# Fitting a minibinder to the sulfur reductase DrsE

This site on DrsE, a sulfur reductase from Thermoprotei, poses a mixed chemical problem. A hydrophobic patch on a helix lies beside polar and charged groups, which need new partners if a binder displaces their water.

Here a script mutates a 67-residue minibinder, making each variant from the running best. Every structure and outcome reflects a computational model's reading of the interface, not an experiment.

Target sequence: MYRIVVQINDAEKLASSLNSVINLRNDLQDAEIEVVFHQSAIKALLKNGNFVNTINDLISHRITVVGCRNSLNSQRLTEDMLLQGVKVVQAGVGEIVRKQAEGWIYLKL

Starting binder: RKFLSHWGGIPPELLEEFEEAIYEVYPEETADRIFKNWDYAYEQNGEPLFDPEDLRIEIRNLRKMAQ

Backbone model:
């Protein structure tokens, strides 16, 4: 069974990045998948954003969705603006380090 | 040293400090894998993988773990 941590950081690539996550889930039905959104990509997780249905779909298909608090602050956003079911960590880089140290496969999408 | 290739927008001394902190916490094989993966990702994308402030916060966390 694969365990995969995915880094997504660019709002301008969100449509492509999220499609890749969907394809990953479809290709690897048994994998544990965690996706860390940071920098401008944190906007994908907004309640009033353009990707609400997509993010909710990822969560419903057993994908752990993680946002970076530092990125919320730098984007002048607050945690209460995020979709239900999203986890928040202080720094996305730290979450990605810890997952790799636990043996998760790292993907940058 | 080994994985200090340019990460665009990250001060070189900060990248070195982050590397040192990772090696203080994790076995060499694990730390090597982490930085090898990130060097590959940087080569494929050509853009900064992280913000400097995120690295500074994580350095502080790693140093607490190493105590």
């Amino acid at each position: 069974m694969y365990r995969i941590v995915v880094q997504i950081n660019d709002a301008e690539k969100l449509a492509s990045s999220l499609n890749s996550v969907i394809n990953l889930r479809n290709d690897l039905q048994d994998a544990e998948i965690e996706v860390v959104f940071h920098q401008s990509a944190i906007k994908a997780l907004l309640k009033n954003g353009n990707f609400v249905n997509t993010i909710n779909d990822l969560i419903s298909h057993r994908i752990t969705v993680v946002g970076c608090r530092n990125s919320l602050n730098s984007q002048r956003l607050t945690e209460d603006m995020l979709l239900q079911g999203v986890k928040v960590v202080q720094a996305g880089v730290g979450e990605i380090v810890r997952k790799q140290a636990e043996g998760w496969i790292y993907l940058k999408l | 040293r080994k994985f200090l290739s340019h990460w665009g927008g990250i001060p070189p001394e900060l990248l070195e400090e982050f590397e040192e902190a990772i090696y203080e916490v994790y076995p060499e094989e694990t730390a090597d894998r982490i930085f090898k993966n990130w060097d590959y990702a940087y080569e494929q994308n050509g853009e900064p993988l992280f913000d400097p402030e995120d690295l500074r916060i994580e350095i502080r966390n790693l140093r607490k773990m190493a105590q």

Mutations are always in the binder, and target residues are marked as such.

## I34V/F50V/D54N

What do two smaller hydrophobic side chains and a neutralized acid do?

Prediction: Binding is expected to weaken sharply. In its loop, F50 rests against target Q7, H38 and V93, while valine reaches only V93. That loss plausibly outweighs N54's new hydrogen bond to target N70.

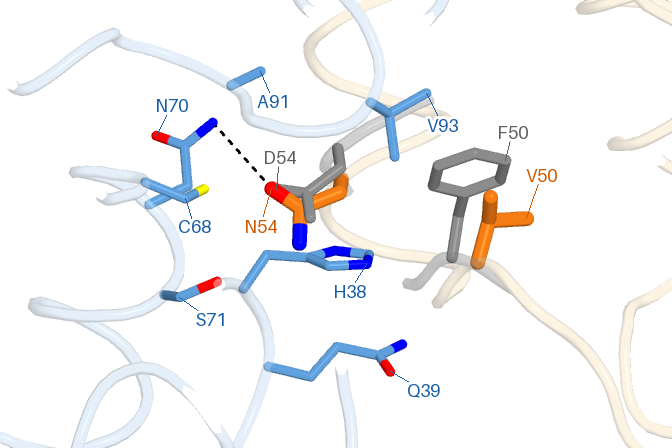
F50V and D54N near target H38, N70 and V93, with old side chains gray, new ones orange and target residues blue. Each close-up shows one of several predicted models, with close polar atoms joined by dashes; the text follows the consensus of the predictions, so the two can differ.

## F18I/T30Y/N37L

How does reshaping side chains on helices 1 and 2 play out?

Prediction: Predicted affinity is far lower, and the binder cannot be placed reliably. Leucine cannot reproduce N37's hydrogen bond to target Q100, and tyrosine may crowd the spot where T30 meets target A101.

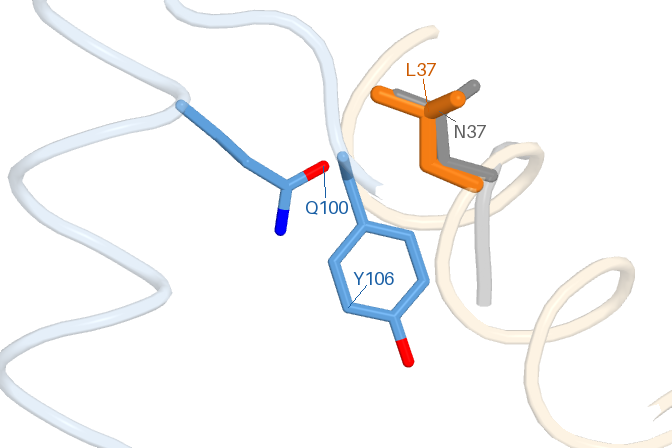
N37L beside target Q100 and Y106, overlaid on the earlier pose.

## F50H/E58V

What if the loop's ring turns polar and a helix 3 acid turns hydrophobic?

Prediction: The pair is predicted to weaken binding greatly. H50 gives up phenylalanine's packing, and its neighbors lose hydrogen bonds to target Q7 and Q39. V58 still touches target V93 and G94 but forfeits the salt bridge to target R98.

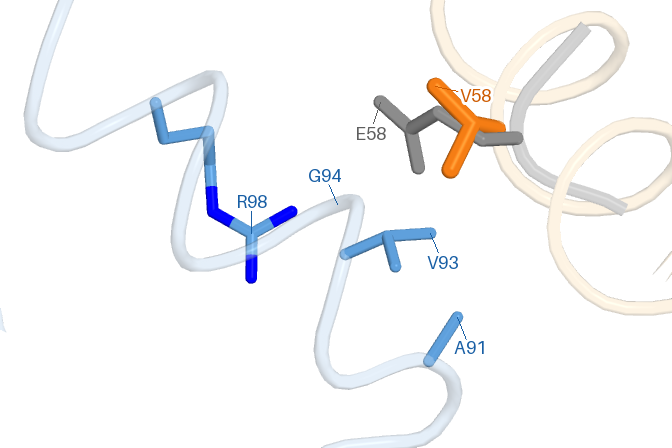
E58V with target V93, G94 and R98.

## R33M/L49V

How do methionine in helix 2 and valine in the loop fare?

Prediction: Predicted affinity is lower. Methionine cannot replace R33's hydrogen bond to the backbone of target Q100. The shorter V49 keeps its backbone bond to target Q7 but no longer packs against target K108.

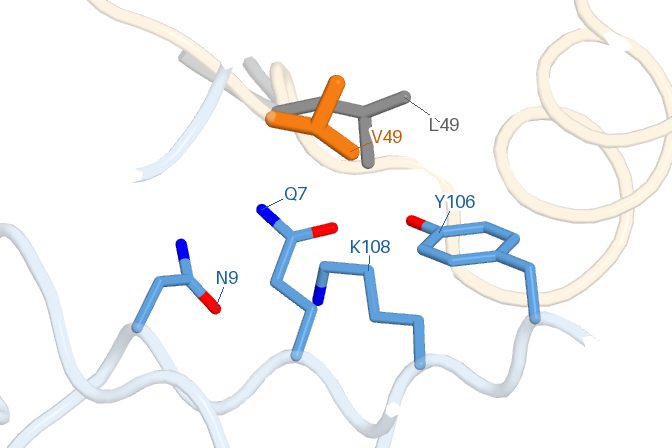
L49V with target Q7 and K108.

## Y26H/D51M/L55R

What follows from two loop mutations and an arginine in helix 3?

Prediction: Modelled affinity is much lower, with no dependable pose. Disturbing Y26's packing against target V97 and A101, or D51's hydrogen bond to target Q39, could contribute.

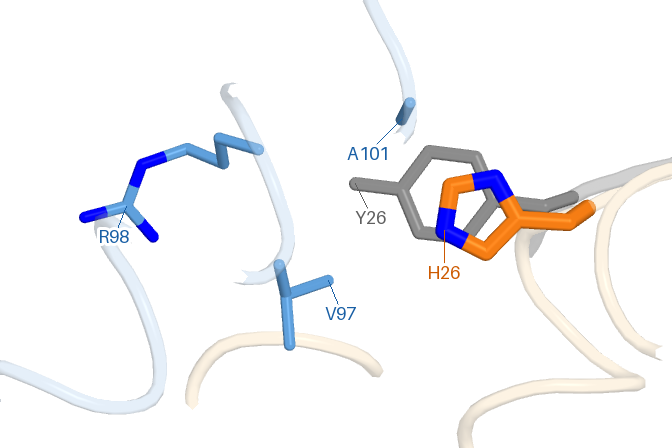
Y26H near target V97 and A101, overlaid on the earlier pose.

## I22V/Y26R/E58K

Does added positive charge, with a smaller helix 1 residue, suit the site?

Prediction: These mutations are predicted to weaken binding severely, leaving the pose uncertain. E58 pairs with target R98, so lysine may turn attraction into repulsion. The other two mutations alter residues that cover target V97.

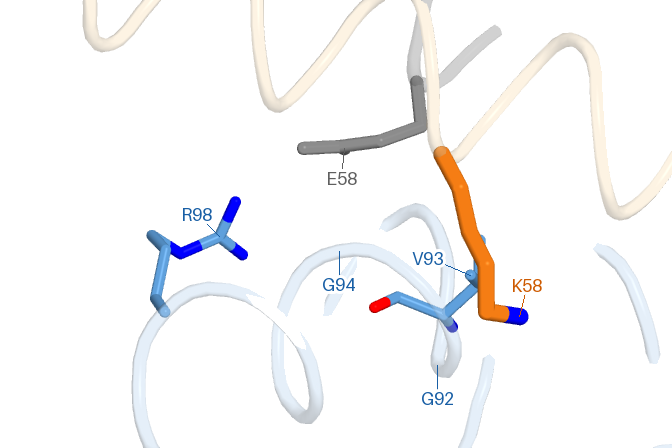
E58K near target V93 and R98, overlaid on the earlier pose.

## F18M/E47I

What about replacing a helix 1 ring and a loop acid?

Prediction: Predicted affinity drops. Isoleucine removes a like-charge approach to target D10 but finds no stable contact. M18 only grazes the target, as F18 does, while I22 loses target V97, perhaps through repacking of helix 1.

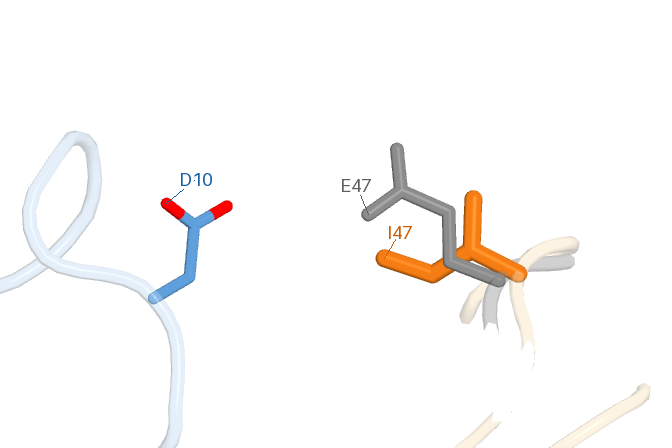
E47I beside target D10.

## I34N/N45Y/I57Y

How do an asparagine and two tyrosines sit on helices 2 and 3?

Prediction: Computed affinity is far lower. The tyrosines add contacts, Y45 with target K108 and Y57 with target Q90 and A91, but W38 loses target V93. N34 still meets target Q100, though a polar group may be costly in isoleucine's place.

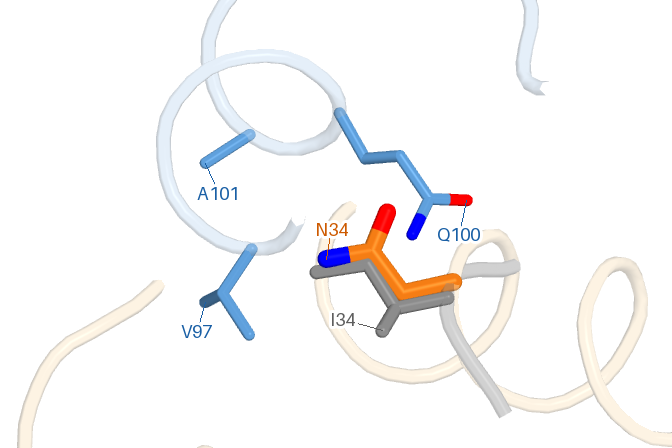
I34N with target V97, Q100 and A101.

## T30E/L49I

What happens with a new acid in helix 2 and a leucine isomer in the loop?

Prediction: Binding is predicted to weaken markedly. I49 preserves leucine's contacts, whereas E30 loosens threonine's fit against target A101. A carboxylate probably suits that small nonpolar neighbor poorly.

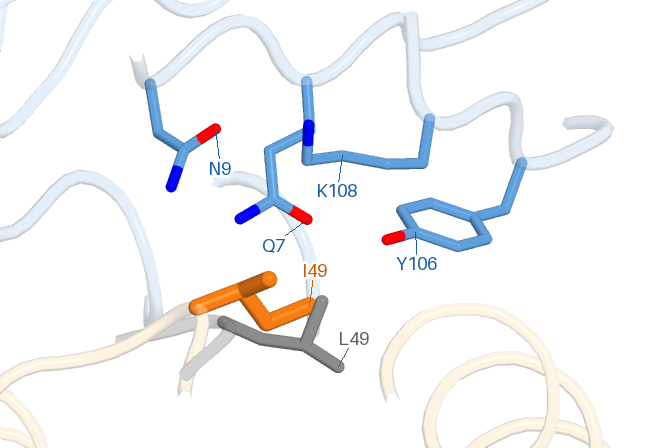
L49I with target Q7 and K108.

## W38I/N45Q/D54S

What comes of exchanging helix 2's tryptophan along with two polar residues?

Prediction: The variant has lower predicted affinity. W38 spans target V93, I96, V97 and Y106, a surface that isoleucine fails to cover. New hydrogen bonds from Q45 to target K108 and S54 to target N70 apparently do not compensate.

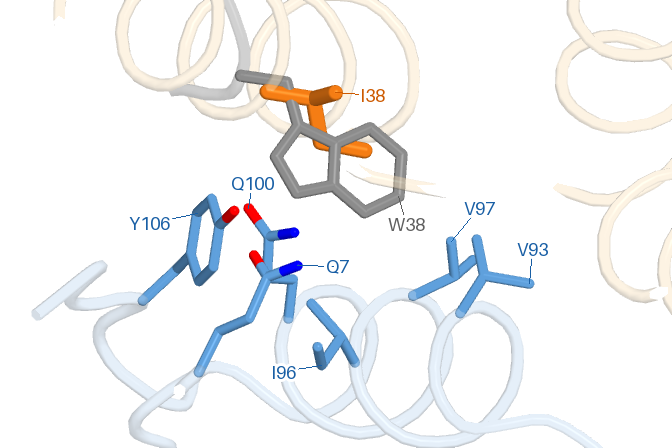
W38I with target V93, I96, V97 and Y106.

## P12K/I22L/L49P

How do two helix 1 mutations combine with a loop proline?

Prediction: Predicted affinity is higher, making this the running best. K12 has no lasting target contact, and L22 eases away from target V97. P49 retains the backbone bond to target Q7 and the packing against target K108.

Nearby, F50 gains target I96 and D54 replaces D51 as hydrogen-bond partner to target Q39, while W38 trades target V93 and I96 for Q100. Proline may stiffen the loop in a useful shape, but its effect is not isolated. All three mutations carry forward.

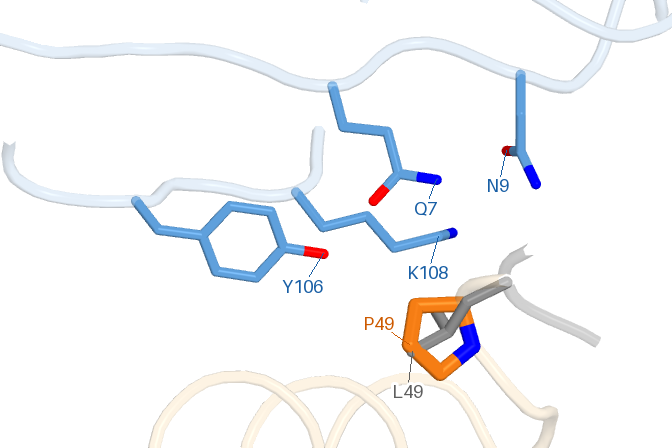
L49P with target Q7 and K108.

## D51S/E58S

Can serines stand in for acids in the loop and helix 3?

Prediction: Together they are predicted to weaken binding. Position 51 only brushes target Q39 either way. E58 now lies across target V93 and V97, and serine reaches only V93, suggesting that length matters here.

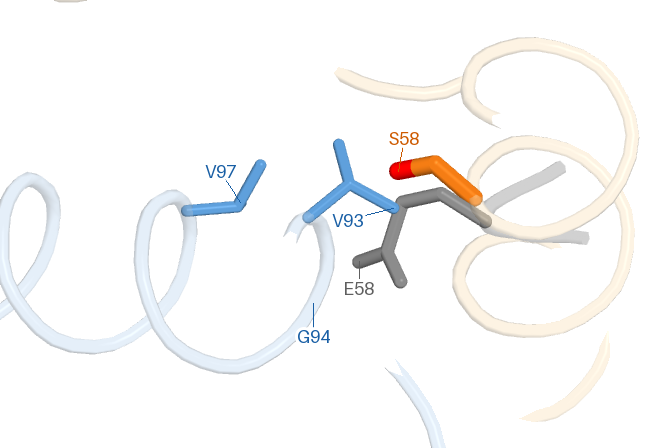
E58S with target V93 and V97.

## F18Q/F50D/D51I

What if two phenylalanines become polar and a loop acid becomes hydrophobic?

Prediction: Predicted affinity falls steeply, and no trustworthy pose emerges. F50 sits among target Q7, H38, V93 and I96, where burying an aspartate would probably be expensive.

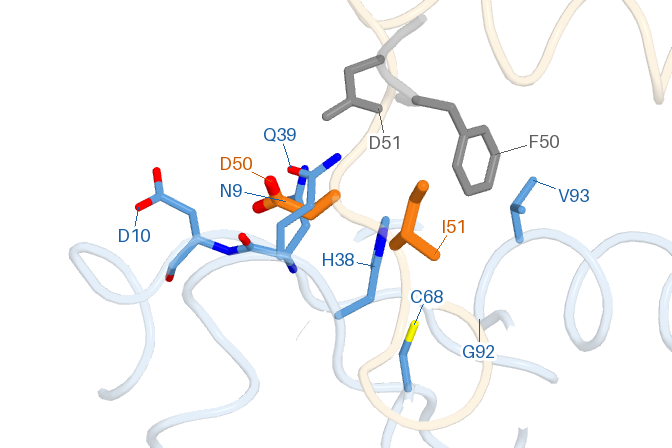
F50D and D51I near target H38, Q39 and V93, overlaid on the earlier pose.

## W38F/P48E

How does a smaller helix 2 ring pair with a new loop acid?

Prediction: Predicted affinity is about the same, so the running best stays. F38 keeps target V97 and Y106 and exchanges target Q100 for I96, suggesting that phenylalanine can do tryptophan's job. E48 makes no consistent contact.

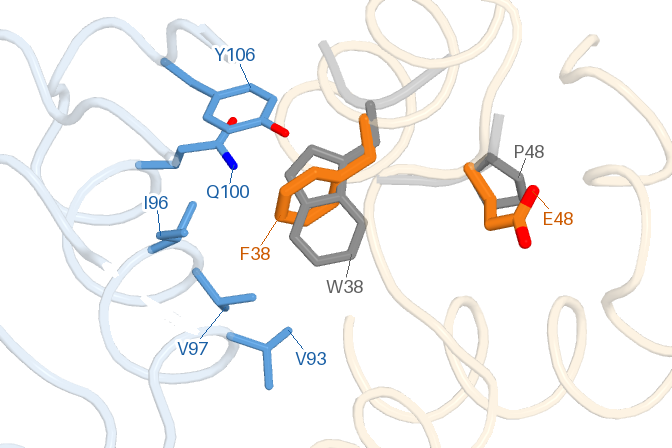
W38F and P48E, with target I96, V97 and Y106.

## L22V/I57T

What do smaller side chains on helices 1 and 3 bring?

Prediction: Binding is expected to weaken. T57 turns packing against target N70 into a hydrogen bond and adds target Q90 and A91. However, V22 loses touch with the target, P49 leaves target K108, and D54's bond to target Q39 disappears, which may outweigh the gains.

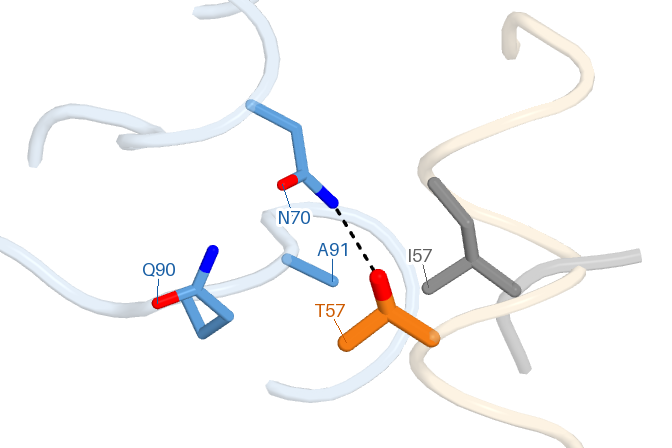
I57T with target N70, Q90 and A91.

## Q44R/D51S

What does an arginine in helix 2 do alongside a loop serine?

Prediction: The pair is predicted to strengthen binding, and both join the running best. The contacts do not explain why: position 44 has no steady partner before or after, and position 51 still just skims target Q39. The result does hint that E58S was the liability in D51S/E58S.

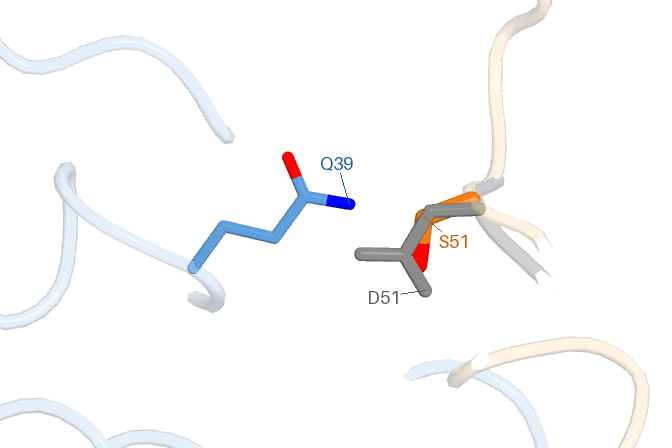
D51S beside target Q39.

## R33Q/P48E/P49L

What happens when a helix 2 arginine and two loop prolines are replaced?

Prediction: Modelled affinity is much lower. The loop gains backbone hydrogen bonds to target N9 and Q39, yet Q33 loses the bond to target Q100 and F50 slips off target I96. Greater loop flexibility may add to the cost.

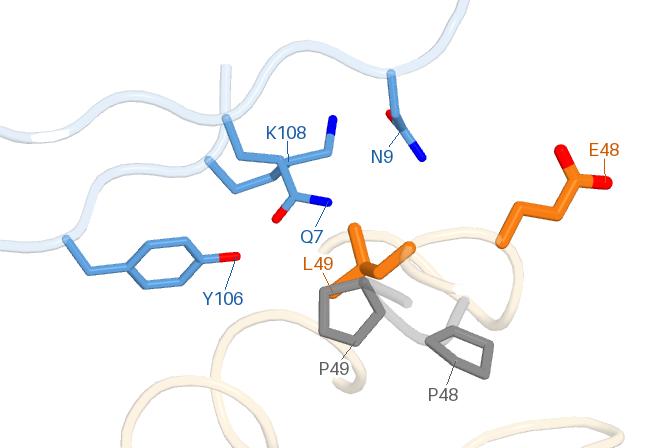
P49L and P48E with target Q7, N9 and K108.

## Y26W/R33N/W38Y

How do two aromatic swaps and an asparagine in helix 2 fare?

Prediction: They are predicted to weaken binding substantially. Both new rings lose target V97, and N33 falls short of the backbone of target Q100. Y38 forms its own hydrogen bond to that glutamine, apparently too little compensation.

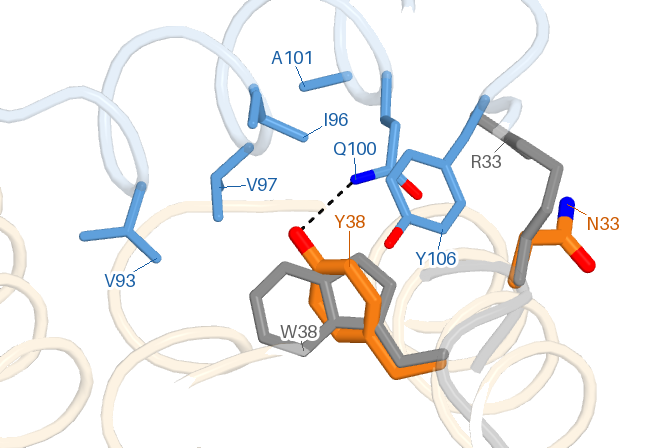
W38Y and R33N with target V97, Q100 and Y106.

## K36R/I57R

What is the effect of arginines on helices 2 and 3?

Prediction: Predicted affinity is far lower, and the contacts offer little explanation. R36 has no steady target partner, and R57 touches target N70 as isoleucine does. Target K108 loses A41 but gains a salt bridge with E47.

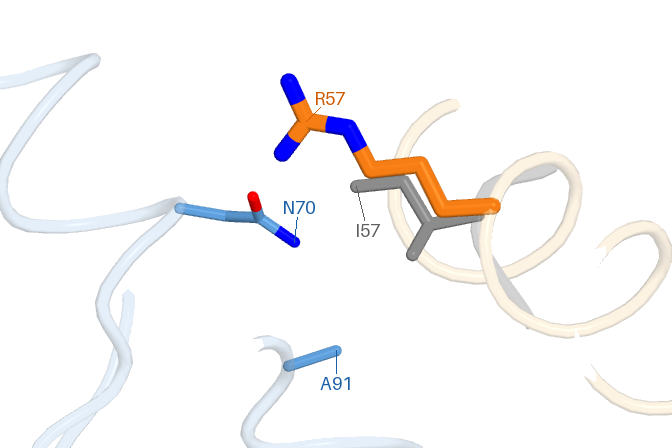
I57R with target N70 and A91.

## The best design: P12K/I22L/Q44R/L49P/D51S

The best design overall has a confidently modelled interface and far higher predicted affinity than the start.

Final binder: RKFLSHWGGIPKELLEEFEEALYEVYPEETADRIFKNWDYAYERNGEPPFSPEDLRIEIRNLRKMAQ

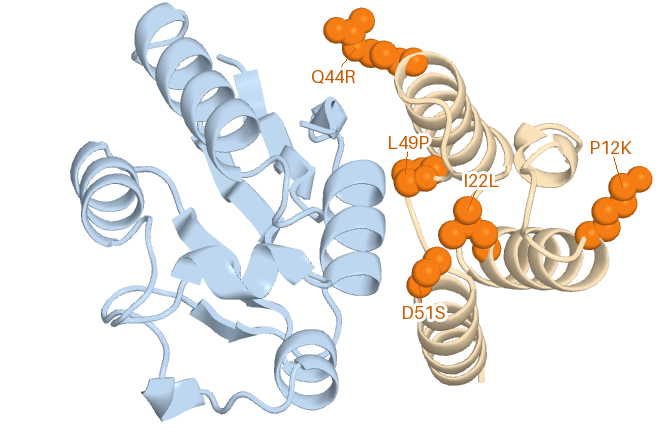
The final complex, with the target pale blue, the binder pale orange and mutated side chains as orange spheres.

## What this target wants

The predictions favor aromatic cover for the target's hydrophobic helix and its surroundings. That means F50 against target Q7, H38, V93 and I96, tryptophan or phenylalanine at 38 against target V97 and Y106, and Y26 over target V97 and A101. Compact, uncharged T30, I34 and I57 and a long glutamate at 58 extend the packing.

They also favor keeping particular hydrogen bonds: R33 and N37 to target Q100, D54 to target Q39, and the backbone at 49, a proline in the best design, to target Q7.

Because mutations come in groups, single-position lessons remain inferences. Still, the predictions argue against a small or polar residue at 50, replacing R33, putting charge at 30 or 57, and giving up established packing for extra hydrogen bonds elsewhere.